# Lab notes: editing an antibody Fv against a ParD-like antitoxin

The target was a bacterial ParD-like antitoxin from a type II toxin-antitoxin system.

Target sequence: MSVAVRISNSLAIKAKIRSKAMHRSVAGQIEYWAKMGEILEDNPDLSFAFVQEILIGKEEAENSELTPYEFQ

Starting antibody Fv, with the VH called HC and the VL called LC, and residues counted sequentially along each chain: VH: EVKLVESGGGLVQPGGSLKLSCATSGFTFSKHRMYWVRQNSEKRLEWVAFIFPSGNITFYADIVKGRFTISRDNAKNTLYLQMSRLKSEDTAMYYCTRVPGEDDENFYPGARFTDWGQGTLVTVSA VL: DIQMTQTTSSLSASLGDRVTISCRASQDVENYVNWYQQKPDGTVKLLIFYANKLQSGVPSRFSGSGSGTDYSLTISNLEQEDIATYFCQQAYTASTTFGGGTKLEIL

The predicted pose of the binder on its target:
């Protein structure tokens, strides 16, 4: 389930540009930034590189066809 | 006093499965990131997986990805590691470790393993 | 993955000595380096975090230093209970890695 929100035009433009470079939808790019900020704020002990690796790794797992149960 | 007690290790054949448990006490389990870390026969330490306080974020070492599942039950203060399709290379002592939470002194800066259990031995041998 | 290298695998020293254990990262880890002690019975204890911060309950004769790629653990005034293996760890990335360990023996 998704929820519509309004964001500034300048943020939307930045998200559109960045989303193309990062192979994300515009909404996906905004969600990525929000999630990054949430994790960093809640976990001040983690480096940016740490959190970035988690979020990129999660995207890769969600986009893969991993099906561990399909083995005999 | 923080206490972490692993269990569920044992001898298993290649291709087999095991489920490890880590019973915790002495801290607010639901506020802490938790890890499994293993030590092989060559005494090398390797992280295996970690899980965020709510369980919403999990992350795995590449060598166990797709075979192991980390989970937690915050009502029971227990961390789990479901291991499947075990290989001889998975033979190790498996440790449950606690990372600091916002309720700890010196929470910031730096992720680190402040408390370790005694470990549970997993042996994968034909 | 970031490799953490402890070139010295074994070290001998006398009671009361000062020893330094080195750890090198394959890239800058921005002081996200921790040091652990593993006693012969297998118990593991955090000593130093974030390169140079002393964990609560750890004696002040333990200290950490370094930056960038080069980090050190120094143990002053060695005591019998310091017989252990010492591991460095980078926590800069989520794929955290440990050094190979340095075993300390006291003559």
């Amino acid at each position: 389930m998704s929820v519509a929100v309004r964001i500034s035009n300048s943020l939307a433009i930045k998200a559109k540009i960045r989303s193309k470079a990062m192979h994300r939808s515009v909404a996906g790019q905004i969600e990525y930034w929000a999630k990054m900020g949430e994790i960093l704020e809640d976990n001040p002990d983690l480096s940016f590189a740490f959190v970035q690796e988690i979020l990129i790794g999660k995207e890769e797992a969600e986009n893969s066809e991993l099906t561990p149960y399909e083995f005999q | 006093e923080v206490k972490l007690v692993e269990s569920g290790g044992g001898l298993v054949q290649p291709g087999g499965s095991l489920k490890l448990s880590c019973a915790t006490s002495g801290f607010t389990f639901s506020k802490h990131r938790m890890y499994w870390v293993r030590q092989n026969s060559e005494k090398r330490l390797e992280w295996v997986a970690f899980i965020f306080p709510s369980g919403n974020i999990t992350f795995y070492a590449d060598i166990v990805k797709g075979r192991f599942t980390i989970s937690r039950d915050n009502a029971k203060n227990t961390l789990y590691l479901q291991m499947s399709r075990l290989k001889s290379e998975d033979t190790a002592m498996y440790y449950c470790t606690r990372v600091p939470g916002e309720d700890d002194e010196n929470f910031y800066p730096g992720a680190r393993f402040t408390d370790w259990g005694q470990g549970t031995l997993v042996t994968v041998s034909a | 993955d970031i490799q953490m290298t402890q070139t010295t695998s074994s070290l001998s020293a006398s009671l009361g000595d000062r020893v330094t254990i080195s750890c090198r990262a394959s890239q800058d880890v921005e002081n996200y380096v921790n040091w652990y002690q593993q006693k012969p019975d297998g118990t593991v204890k955090l000593l130093i975090f974030y390169a140079n911060k002393l964990q609560s309950g750890v004696p002040s004769r333990f200290s950490g230093s370094g930056s960038g790629t080069d980090y050190s653990l120094t143990i002053s005034n060695l005591e019998q209970e310091d017989i252990a293996t010492y591991f460095c760890q980078q926590a800069y990335t989520a794929s955290t890695t440990f050094g190979g360990g340095t075993k300390l023996e006291i003559l």

Every structure, contact and change in affinity described here was computed by a structure prediction model; none was measured at the bench.

## HC P109E

This edit sat in CDR-H3 of the starting design. P109 made only marginal contact with target D45, and the edit replaced a compact, uncharged ring with a longer, acidic side chain.

The mutant was expected to enhance affinity, by a clear margin, and E109 was carried into the parent sequence. The contacts don't explain why: E109 had no lasting contact with the target, and even the faint touch on D45 was gone.

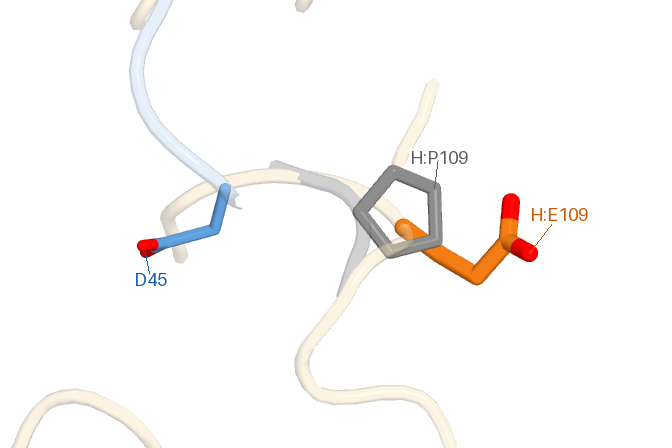
Close-up of HC P109E beside target D45, with the old side chain in gray, the new one in orange and the target residue in blue. Only one of the repeated predictions is pictured each time, with dashes for its possible hydrogen bonds; the text counts only contacts that most of the models share.

## HC R33T/F59L/G110R

Three HC loops were edited together. In CDR-H1, R33 hydrogen-bonded to target N43, formed a salt bridge with D45 and lay against L46. In CDR-H2, F59 covered E53 and I54. In CDR-H3, G110 only grazed D45.

This mutant was expected to reduce affinity greatly, so the parent sequence was kept. The model could not place the new side chains with confidence, which leaves no new contacts to read. Threonine is uncharged and could not have kept the salt bridge to D45, a plausible part of the loss, but the three edits were not separated.

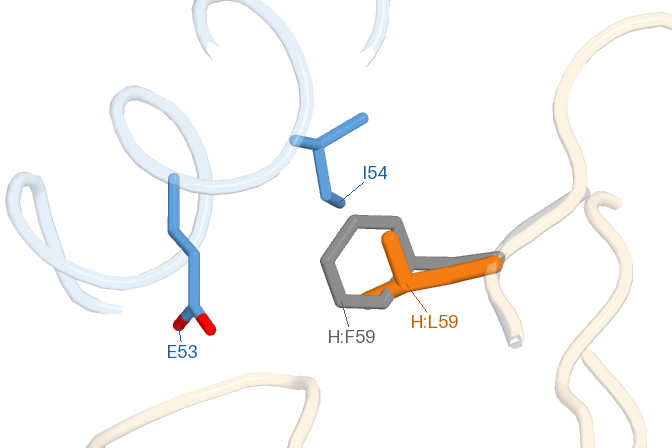
Close-up of HC F59L, laid onto the earlier design's pose, with target E53 and I54.

## HC E102S

E102, in CDR-H3, had no lasting contact with the target. The edit exchanged its acidic side chain for a small polar one.

Affinity was expected to stay about the same, and the parent sequence kept E102. S102 did not reach the target either, which probably explains why the edit mattered so little.

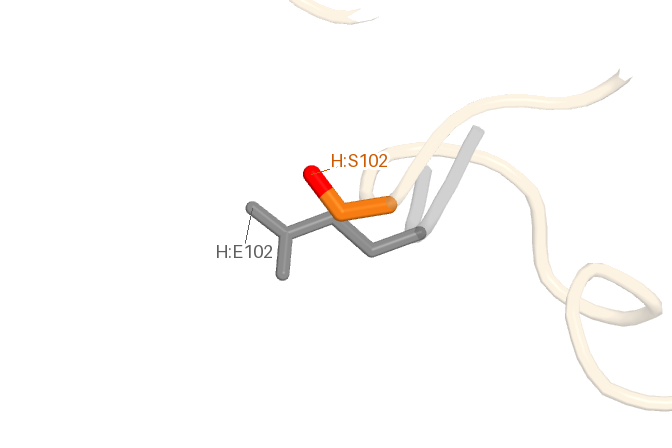
Close-up of HC E102S, with no target residue close enough to be drawn.

## HC E102S/Y108K/A111P

The E102 edit returned with two more in CDR-H3. Y108 rested on target P44, while the backbone of A111 hydrogen-bonded to the backbone of D45.

The triple mutant was expected to enhance affinity greatly, and S102, K108 and P111 all joined the parent sequence. K108 still covered P44. P111 gave up the backbone hydrogen bond but lay against D45 and L46, and this added side-chain contact may have helped. E102S had done little alone, so the gain probably owed more to the other two edits, though nothing here divides it between them.

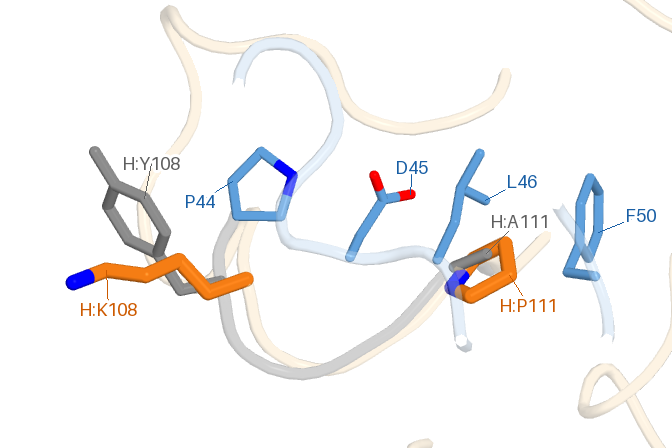
Close-up of HC Y108K and A111P with target P44, D45, L46 and F50.

## HC P111G

This edit tested the new proline by itself. P111 covered target D45 and L46, and glycine took away its side chain.

The mutant was expected to reduce affinity, by a clear margin, so P111 stayed in the parent sequence. G111 kept only a slight touch on D45 and lost L46. The likely reason is simple: glycine has no side chain with which to cover those residues.

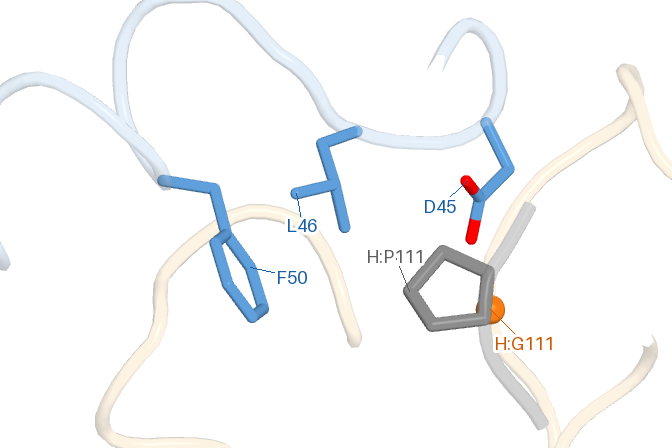
Close-up of HC P111G with target D45, L46 and F50.

## HC P53A with LC A91I

One edit fell in each chain. HC P53, in CDR-H2, had no lasting contact with the target. LC A91, in CDR-L3, lightly touched target F50.

The pair was expected to enhance affinity clearly, and both A53 and I91 entered the parent sequence. Neither new residue gained a direct contact: A53 still had none, and I91 touched target F50 as lightly as alanine had. The change appeared next door, where HC F52 now also reached N43 and L46. That wider nonpolar coverage may account for the gain, but the contacts don't show which edit brought it about.

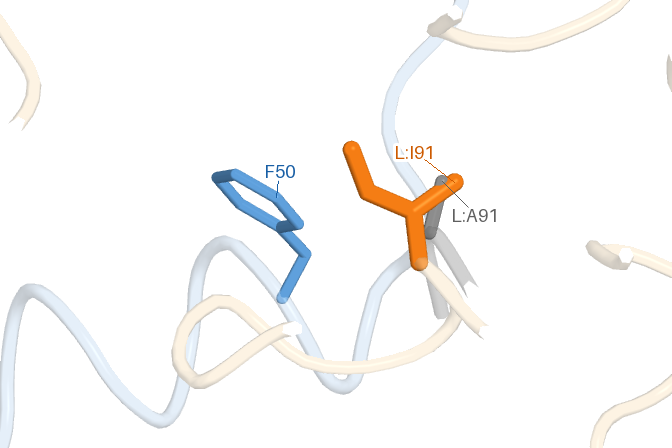
Close-up of LC A91I with target F50.

## HC R33K/F50I with LC Y92T

Three contact residues changed at once. HC R33 held N43, D45 and L46 as before. HC F50, in CDR-H2, lay on target F50 and I54. LC Y92, in CDR-L3, covered S47 and A49, and its backbone hydrogen-bonded to S47.

Affinity was expected to stay about the same, and the parent sequence was kept. K33 preserved the hydrogen bond to N43 and the salt bridge to D45, as its positive charge would allow. I50 kept target F50 but lost I54. T92 kept the backbone bond to S47, gained a backbone-to-backbone one with target F50, and no longer covered S47 or A49. Nearby contacts were both gained and lost, so the even result may hide opposing effects.

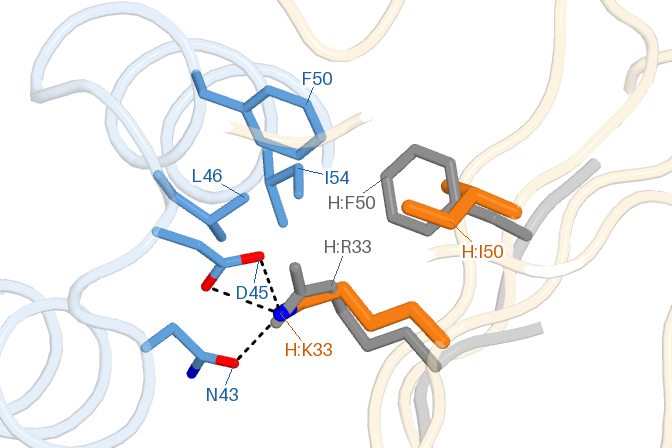
Close-up of HC R33K and F50I with target N43, D45, L46, F50 and I54.

## HC G101S/R112A with LC S95T

G101 and R112, both in CDR-H3, had no lasting contact with the target. LC S95, in CDR-L3, hydrogen-bonded to target E53 through both its backbone and its side chain.

This mutant was expected to leave affinity about the same, so none of its edits was carried forward. S101 and A112 still stood clear of the target, and T95 kept both hydrogen bonds. Threonine retains serine's hydroxyl, which probably made that exchange easy to accept.

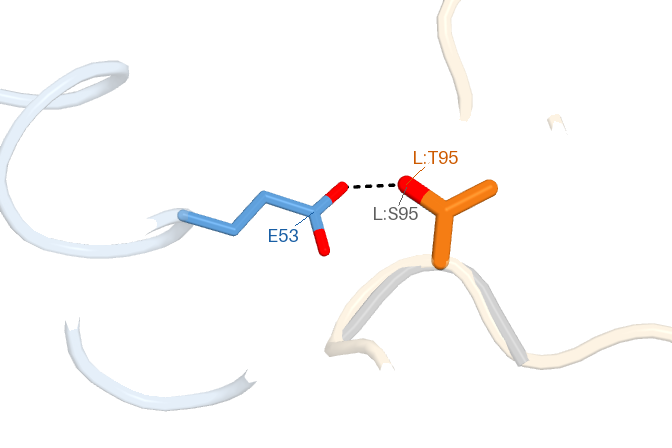
Close-up of LC S95T with target E53.

## HC H32N/T114I with LC S95T

LC S95T was tried again, now beside two HC positions without lasting target contact: H32 in CDR-H1 and T114 in CDR-H3.

No real change in affinity was expected, and the parent sequence stood. N32 and I114 made no lasting contact either, while T95 again held E53 through backbone and side chain. With the direct contacts intact, a flat result is unsurprising.

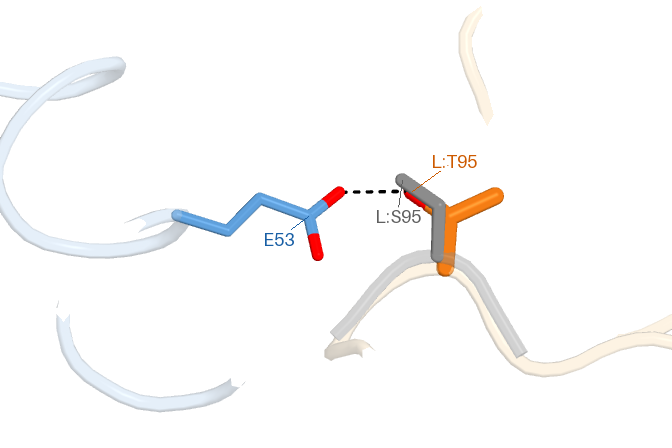
Close-up of LC S95T, from the mutant with HC H32N/T114I, with target E53.

## LC S95T

Here the serine-to-threonine edit stood alone. S95 made its two hydrogen bonds to target E53, one from the backbone and one from the side chain.

Predicted affinity was about the same as the parent's, and S95 was retained. T95 made the same two bonds. The extra methyl group found no new partner on the target, which may be why it brought no gain.

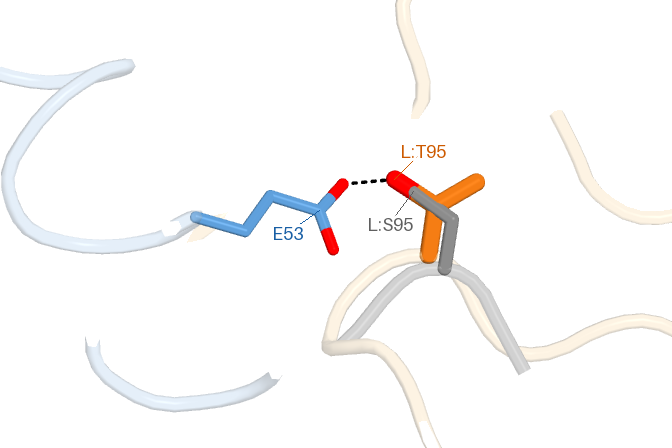
Close-up of LC S95T as a single edit with target E53.

## HC G110S/T114I with LC S95T

HC G110 lightly touched target D45, T114 had no lasting target contact, and LC S95 bonded to E53.

Affinity was again expected to hold about level, and the parent sequence was unchanged. S110 touched D45 no more firmly than glycine had, I114 remained out of contact, and T95 kept its bonds. HC F107 lost its contact with D45, yet this had no visible cost in the prediction.

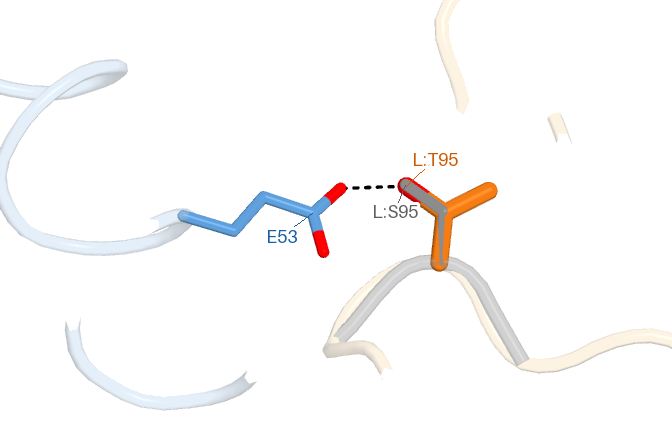
Close-up of LC S95T, from the mutant with HC G110S/T114I, with target E53.

## HC F52Y

F52, in CDR-H2, lay across target I39, N43, L46 and I54. The edit kept the aromatic ring and added a single hydroxyl.

The mutant was expected to reduce affinity greatly, and the parent sequence kept F52. Y52 held on to N43 alone, losing I39, L46 and I54. The polar hydroxyl probably suits those three nonpolar side chains poorly. Since this was a single edit, the predicted loss belongs to it.

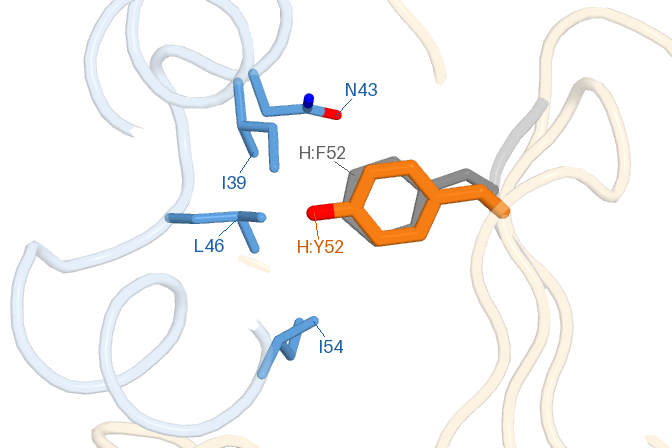
Close-up of HC F52Y with target I39, N43, L46 and I54.

## HC F59W with LC T93N/S95D

HC F59 covered target E53 and I54. In CDR-L3, LC T93 lightly touched target F50 and E53, and S95 hydrogen-bonded to E53.

Together the edits were expected to reduce affinity clearly, so all three were left out. W59 kept I54 but exchanged E53 for G57, and N93 touched the target as lightly as threonine had. D95 lost both bonds and set a negative charge close to that of E53. Repulsion there is a likely contributor, although the larger ring at HC 59 could also have played a part.

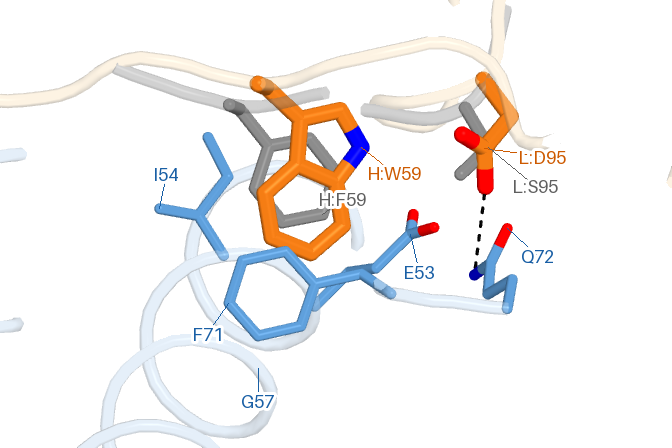
Close-up of HC F59W and LC S95D with target E53, I54, G57, F71 and Q72.

## HC G110S with LC S95T

This pair repeated two earlier edits without T114I. HC G110 sat at the edge of target D45, and LC S95 bonded to E53.

The expected affinity was about the same, and neither edit was adopted. S110 still only brushed D45, and T95 kept both bonds to E53. Both are small, modest exchanges that left the listed contacts as they were.

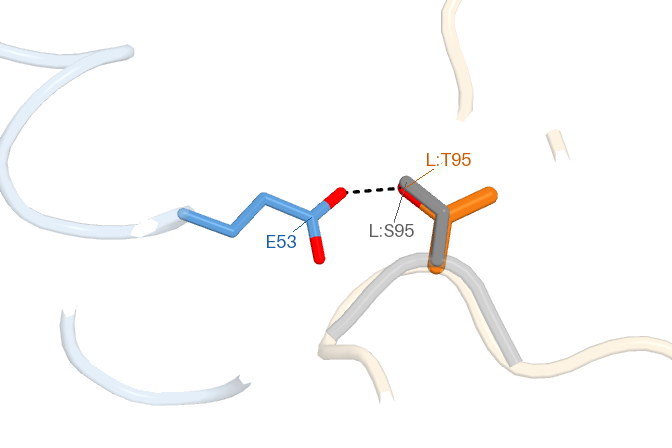
Close-up of LC S95T, from the mutant with HC G110S, with target E53.

## HC G101S

G101, in CDR-H3, had no lasting contact with the target, and the edit added a small polar side chain.

Affinity was expected to remain about the same, and G101 was kept. S101 also stayed out of contact, which fits the lack of any clear effect.

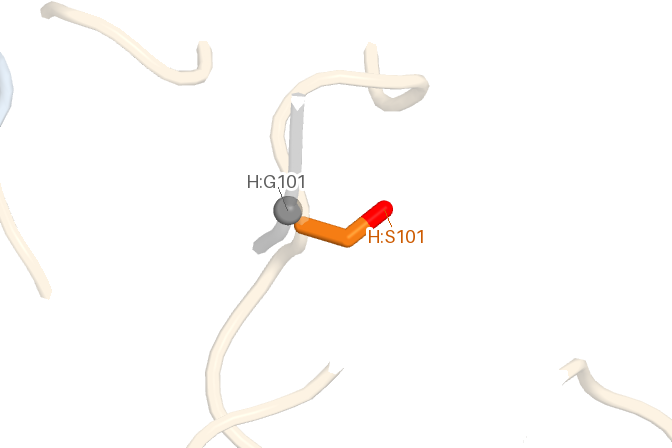
Close-up of HC G101S, with no target residue close enough to be drawn.

## The final design

The overall best was the parent sequence as it stood after HC P53A with LC A91I. It carried HC P53A, E102S, Y108K, P109E and A111P, and LC A91I. Its affinity was expected to be greatly enhanced over the starting design, with moderate confidence in the predicted interface.

Final sequence: VH: EVKLVESGGGLVQPGGSLKLSCATSGFTFSKHRMYWVRQNSEKRLEWVAFIFASGNITFYADIVKGRFTISRDNAKNTLYLQMSRLKSEDTAMYYCTRVPGSDDENFKEGPRFTDWGQGTLVTVSA VL: DIQMTQTTSSLSASLGDRVTISCRASQDVENYVNWYQQKPDGTVKLLIFYANKLQSGVPSRFSGSGSGTDYSLTISNLEQEDIATYFCQQIYTASTTFGGGTKLEIL

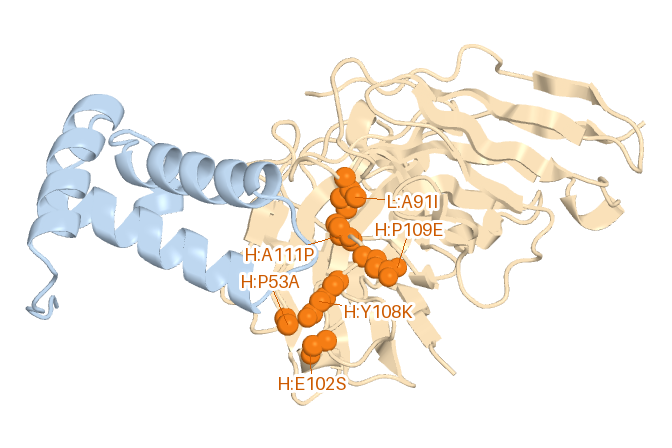
The whole final complex, with the target in pale blue, the binder in pale orange and the side chains that differ from the start as orange spheres.

## What this target wants from a binder

The predictions favored a nonpolar aromatic side chain at HC 52, over I39, L46 and I54. Phenylalanine suited this patch, and even tyrosine's one hydroxyl was costly. HC F59 covered I54 and E53 beside it; leucine and tryptophan there appeared only in mutants that fared worse, always with other edits, so keeping phenylalanine is the cautious choice.

Facing D45, the predictions favored a positive charge at HC 33. Arginine served throughout, lysine kept the same polar contacts in a mutant that held level, and threonine appeared only in a combination that failed badly. At HC 111, proline covered D45 and L46 and was clearly preferred to glycine; its advantage over alanine was seen only alongside other edits. Lysine at HC 108 still covered P44, but its own share of the gain is unknown.

Near E53, LC 95 wanted a small side chain with a hydroxyl. Serine and threonine were equivalent, while an acid there is best avoided, though aspartate was never tested alone.

Away from direct contact, effects were harder to foresee. HC G101S and E102S changed little alone, yet HC P109E helped without any contact to explain it.